The target is a universal stress protein from a Bacillota bacterium, possibly a single domain of it.

Target sequence: MGMKLKALLYSDGSERSFSAALYAAGLMRTFPGMELTLISFIDVPRGPLGLTRDEEEASAKVLSEVTREIVQETKKIFDERHMRIGAVVGRPEASTVAATITKFARDGNYNLIIMGTKGPTDLRALVAGSLAHAVLHAAHCPVLLVKKLPAEILESLGEQP

Starting 76-residue minibinder: DDDDEEEIEKELKEFQKRFSDFGGKKDQYAFESDDGSSVLIVPKEKLFKNKKKKKQFVLILRVIEKLEKKLRKLFQ

The site combines an exposed strand (V143 to V146, leading to K147) with a largely hydrophobic surface around Y23, L27, T30, F31 and I153. The binder pairs its second strand with that edge and lays its second helix across the surface. All structures and outcomes here are computed, not measured.

The first step is F22D+V39M, and predicted binding is reduced. Binder F22 lay against target L123 and V127, whereas aspartate only grazes L123, probably too short and charged for that patch. M39 keeps its backbone pairing with target L145 but trades L123 for T121.

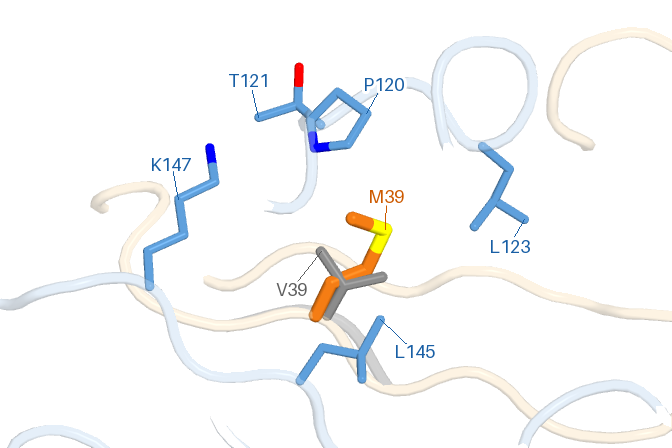
V39M near target T121, L123 and L145, with the old side chain gray, the new one orange and the target blue. Only one of the repeated predictions is pictured each time, with dashes for its possible hydrogen bonds; only those that persist from model to model count as bonds in the text.

F22M+L67K is expected to hurt badly. M22 scarcely reaches target L123 and misses V127. In the binder's second helix, K67 meets target Y23, G26 and L27 as leucine did, but likely pays for bringing a charge into a nonpolar spot.

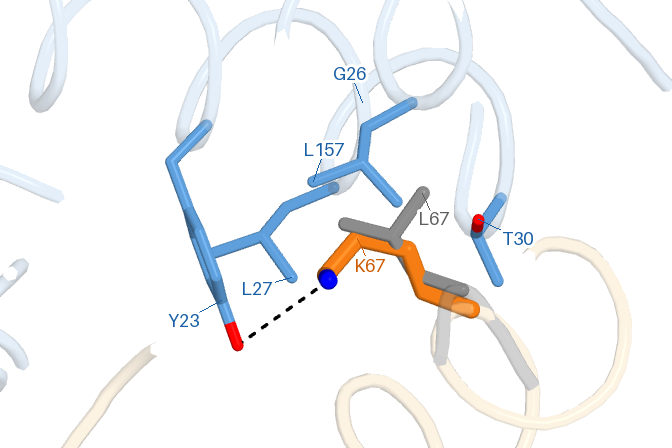
L67K with target Y23, G26 and L27.

With V39L+L71I, predicted binding is reduced. L39 retains valine's contacts, while helix residue I71 touches target L157 but no longer I153. Both swaps preserve hydrophobicity, so shape may be the issue.

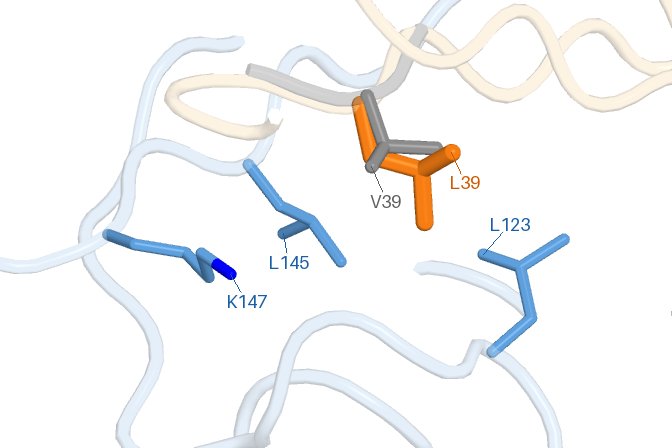
V39L with target L123, L145 and K147.

V63S+K70E is expected to help and becomes the incumbent. Binder residue 63 gives up target L27, stays against T30 and F31, and now hydrogen bonds to T30. Where lysine only brushed T30, E70 forms a salt bridge with target R29. Either polar gain could be responsible.

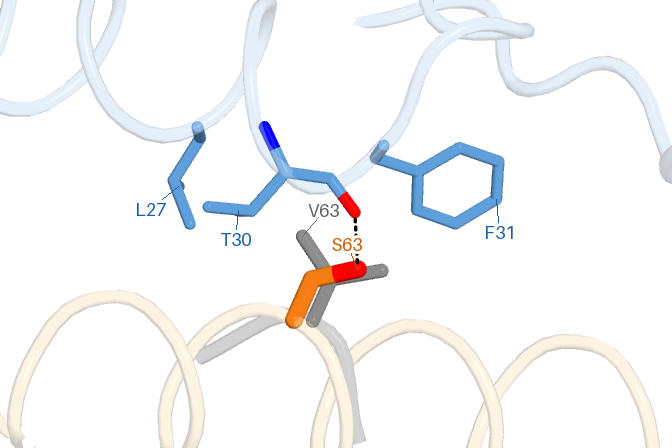
V63S with target L27, T30 and F31.

S63P+L67K sharply reduces predicted binding. The complex cannot be placed reliably, so the new contacts are unknown. Proline probably disrupts the binder helix and cannot offer serine's hydroxyl to target T30, while lysine again replaces a nonpolar anchor.

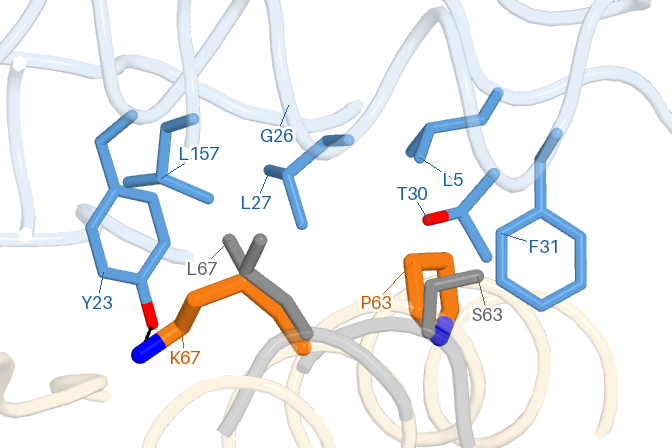
L67K and S63P with target Y23, L27, T30 and F31.

Predicted binding is greatly reduced by E32Y+L67S. On the binder's first strand, Y32 touches target T121 but forfeits the salt bridge to K147. S67 retains only target G26, losing Y23 and L27, which suggests that serine is too small here.

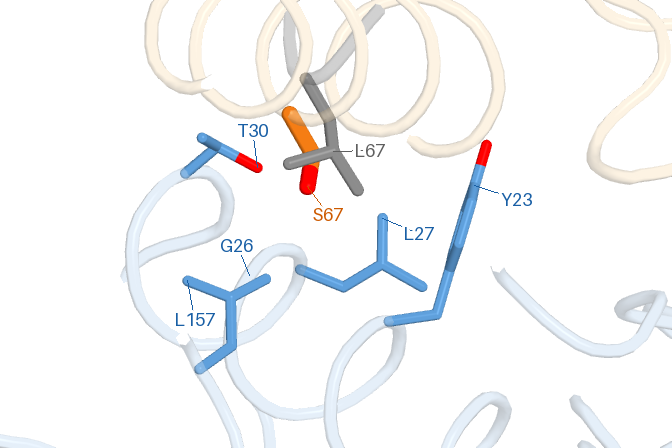
L67S with target Y23, G26 and L27.

L40F+S63Y is expected to hurt severely. Strand residue F40 leaves target L144 for L112 and P142. Y63 reaches target P32 as well as T30 and F31, but the hydrogen bonds to T30 disappear, as does the bridge from binder E70 to target R29. The rings may be too bulky.

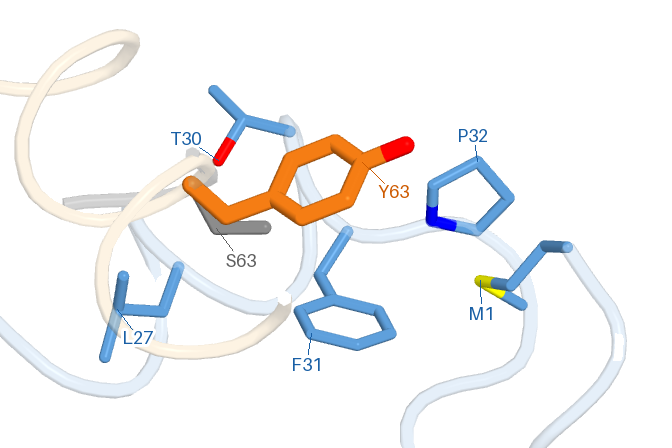
S63Y with target T30, F31 and P32.

For V39Y+I64T, predicted binding is much reduced, and no dependable binding mode emerges. Tyrosine may crowd the paired strands where valine met target L123. Threonine adds polarity where binder I64 lightly touched target Y23, L27 and L144.

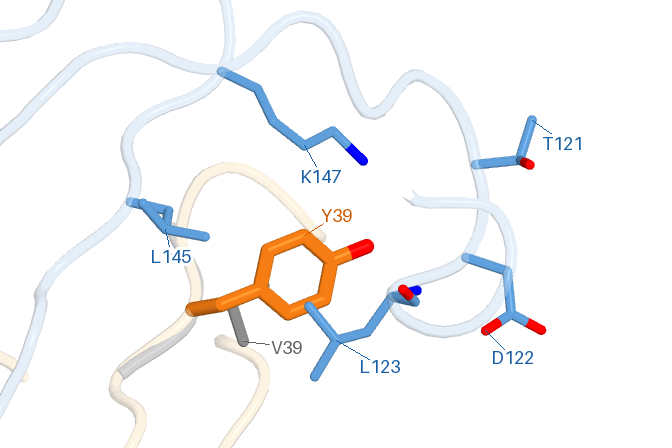
V39Y with target T121, L123 and L145.

G36K+V42F improves predicted binding and is carried into the incumbent. Loop residue 36 keeps its backbone hydrogen bond to target K147, and strand residue 42 still rests on P142. Binder F57 now also meets P142, and V39 gains side-chain contact with target L145. Fuller nonpolar coverage is a plausible explanation, though neither mutation is isolated.

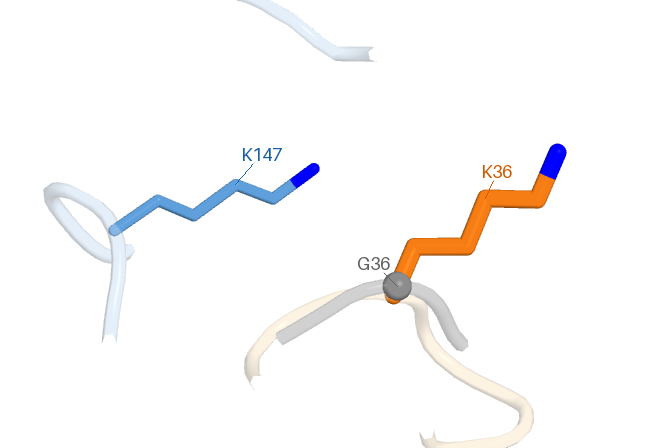
G36K with target K147.

F22Y+L71I leaves predicted binding essentially unchanged, so the incumbent stays. Binder F22 now lies against target L136, and tyrosine keeps that contact while adding L126. I71 exchanges target L157 for Y23 and I153, apparently one nonpolar fit for another.

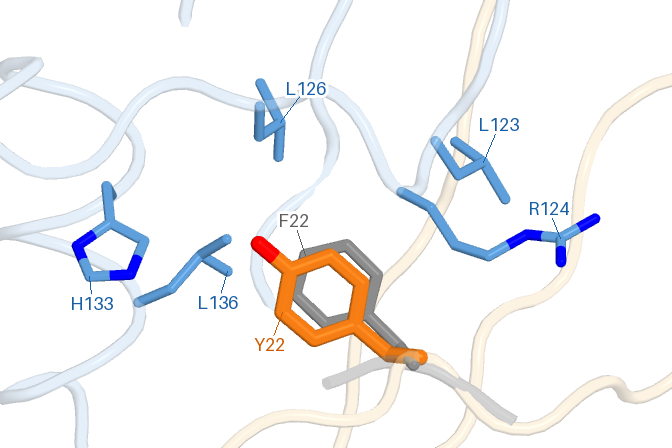
F22Y with target L126, H133 and L136.

L12F+F22Y is expected to make little difference and is not kept. Residue 12, in the binder's first helix, has no persistent target contact either way. Y22 meets target L136 as phenylalanine does, suggesting that either ring serves.

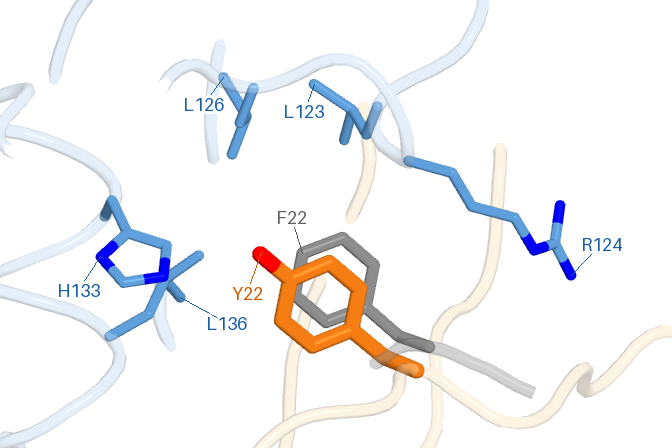
F22Y with target L123, H133 and L136.

I41L+I64M is expected to hurt considerably. L41 preserves the pairing with target V143 and the contact with L136, adding L145, while M64 settles against L144. However, binder Q28 loses its hydrogen bond to target L136, and I60 shifts from target F31 to L112. The new shapes may displace their neighbours.

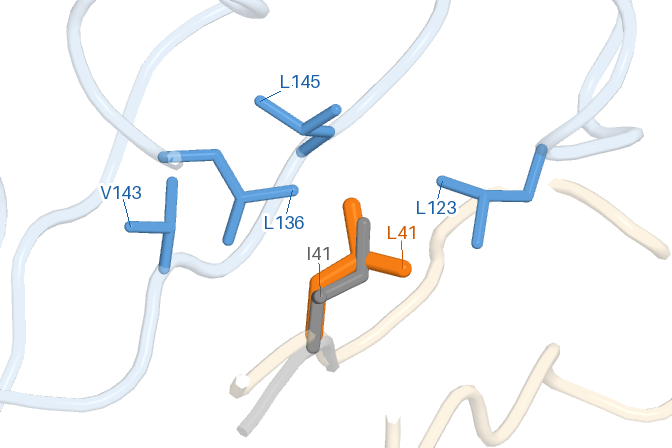
I41L with target L136, V143 and L145.

With S37N+F75L, predicted binding is improved, giving a new incumbent. Loop residue N37 keeps serine's backbone pairing with target K147 and also reaches L149. Near the helix end, L75 meets target E152 and I153 as phenylalanine did. Binder E68 and L71 engage target Y23, so the helix may be better seated, although the contact of binder F57 with target P142 lapses.

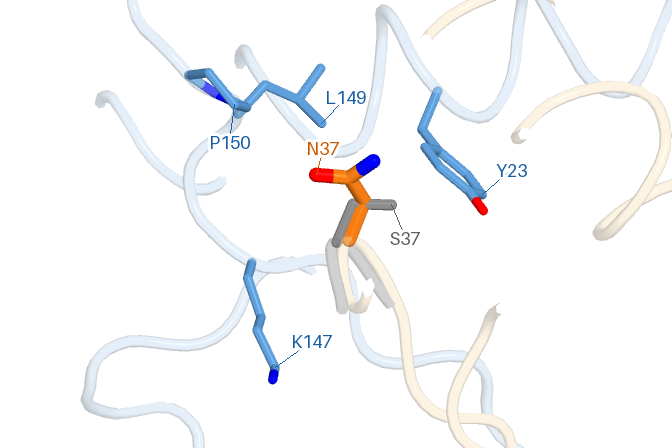
S37N with target K147, L149 and P150.

E32F+K52R is expected to hurt greatly. F32 loses the salt bridge to target K147 and finds no lasting replacement, and R52 drops lysine's faint contact with target M3. As with E32Y, the missing charge is a likely cause. Binder loop residues F22 and K26 also release target L136 and H137.

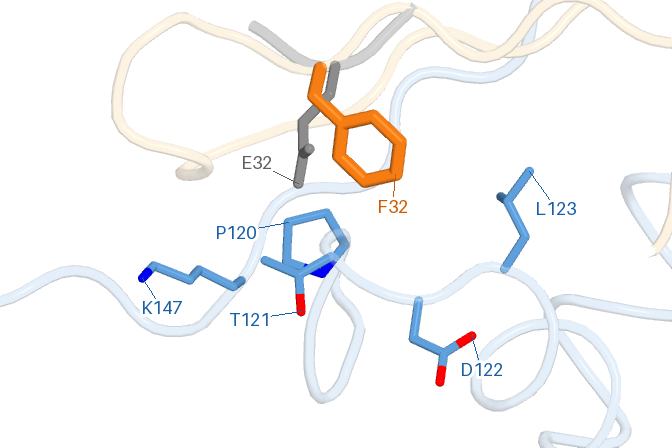
E32F with target T121, L123 and K147.

Predicted binding is far lower for N37I+K52M. M52 gains firmer contact with target M3, but I37 loses both K147 and L149. Binder S38 takes over the K147 pairing and V39 moves to target Y23 and L144, suggesting that the strand slips by one residue.

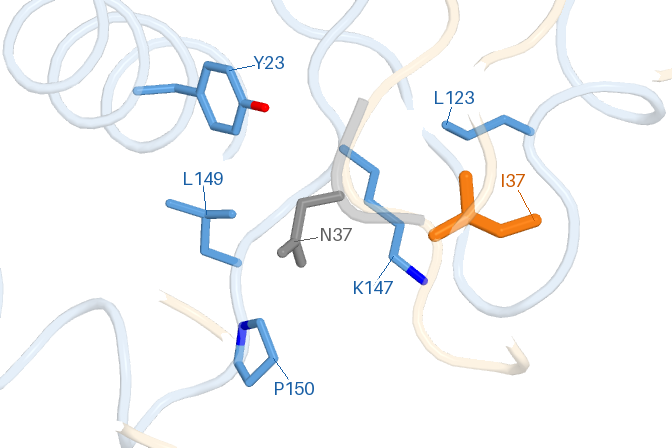
N37I with target Y23, K147 and L149.

L59E+I64M strongly reduces predicted binding. Helix residue E59 stays against target M3 and F31, probably a poor setting for a carboxylate, and M64 again presses on L144. Binder F22 and K26 lose their hold on target L136 and H137, as they do in the two preceding steps, so that loss is hard to tie to a particular mutation.

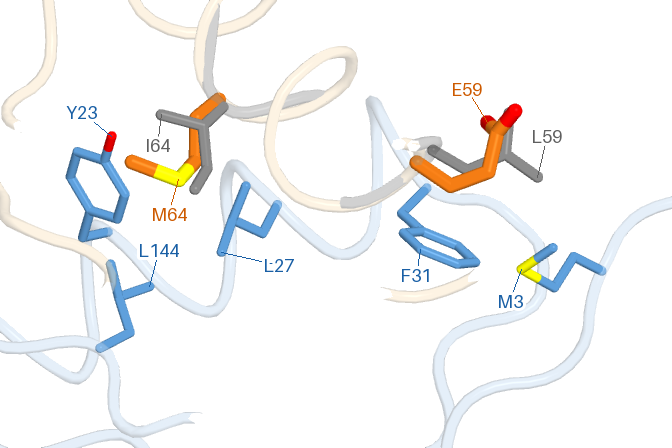
L59E and I64M with target M3, L27, F31 and L144.

The best design carries V63S+K70E+G36K+V42F+S37N+F75L. Its predicted binding is greatly improved over the start, and its interface is modelled with confidence.

Final sequence: DDDDEEEIEKELKEFQKRFSDFGGKKDQYAFESDDKNSVLIFPKEKLFKNKKKKKQFVLILRSIEKLEKELRKLLQ

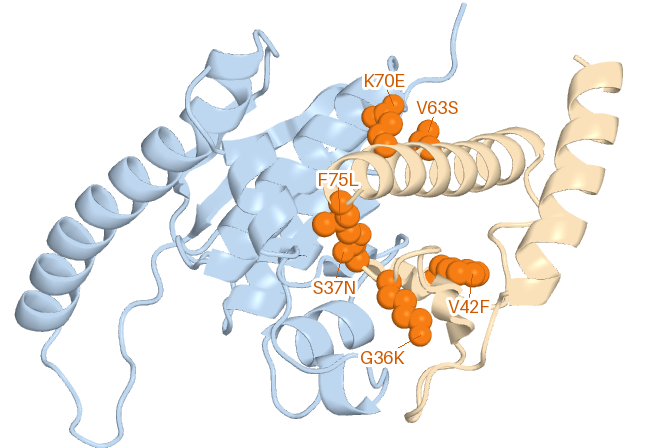
The final complex, with the target pale blue, the binder pale orange and side chains that differ from the start as orange spheres.

Because mutations come in pairs, preferences at single positions are inferences. The predictions favor a binder strand held in register, with residues 37, 39 and 41 pairing to target K147, L145 and V143. On the binder, they favor asparagine at 37, valine at 39, leucine at 40, isoleucine at 41, phenylalanine at 42 over target P142, and an aromatic ring at 22. Along the helix they favor nonpolar side chains at 59, 67, 71 and 75, with a small hydroxyl at 63 for target T30. Glutamates at 32 and 70 complement target K147 and R29. The changes to avoid are charges at 22, 59 or 67, serine at 67, proline or a large ring at 63, larger residues at 39 or 40, methionine or threonine at 64, isoleucine at 37, and loss of the acid at 32.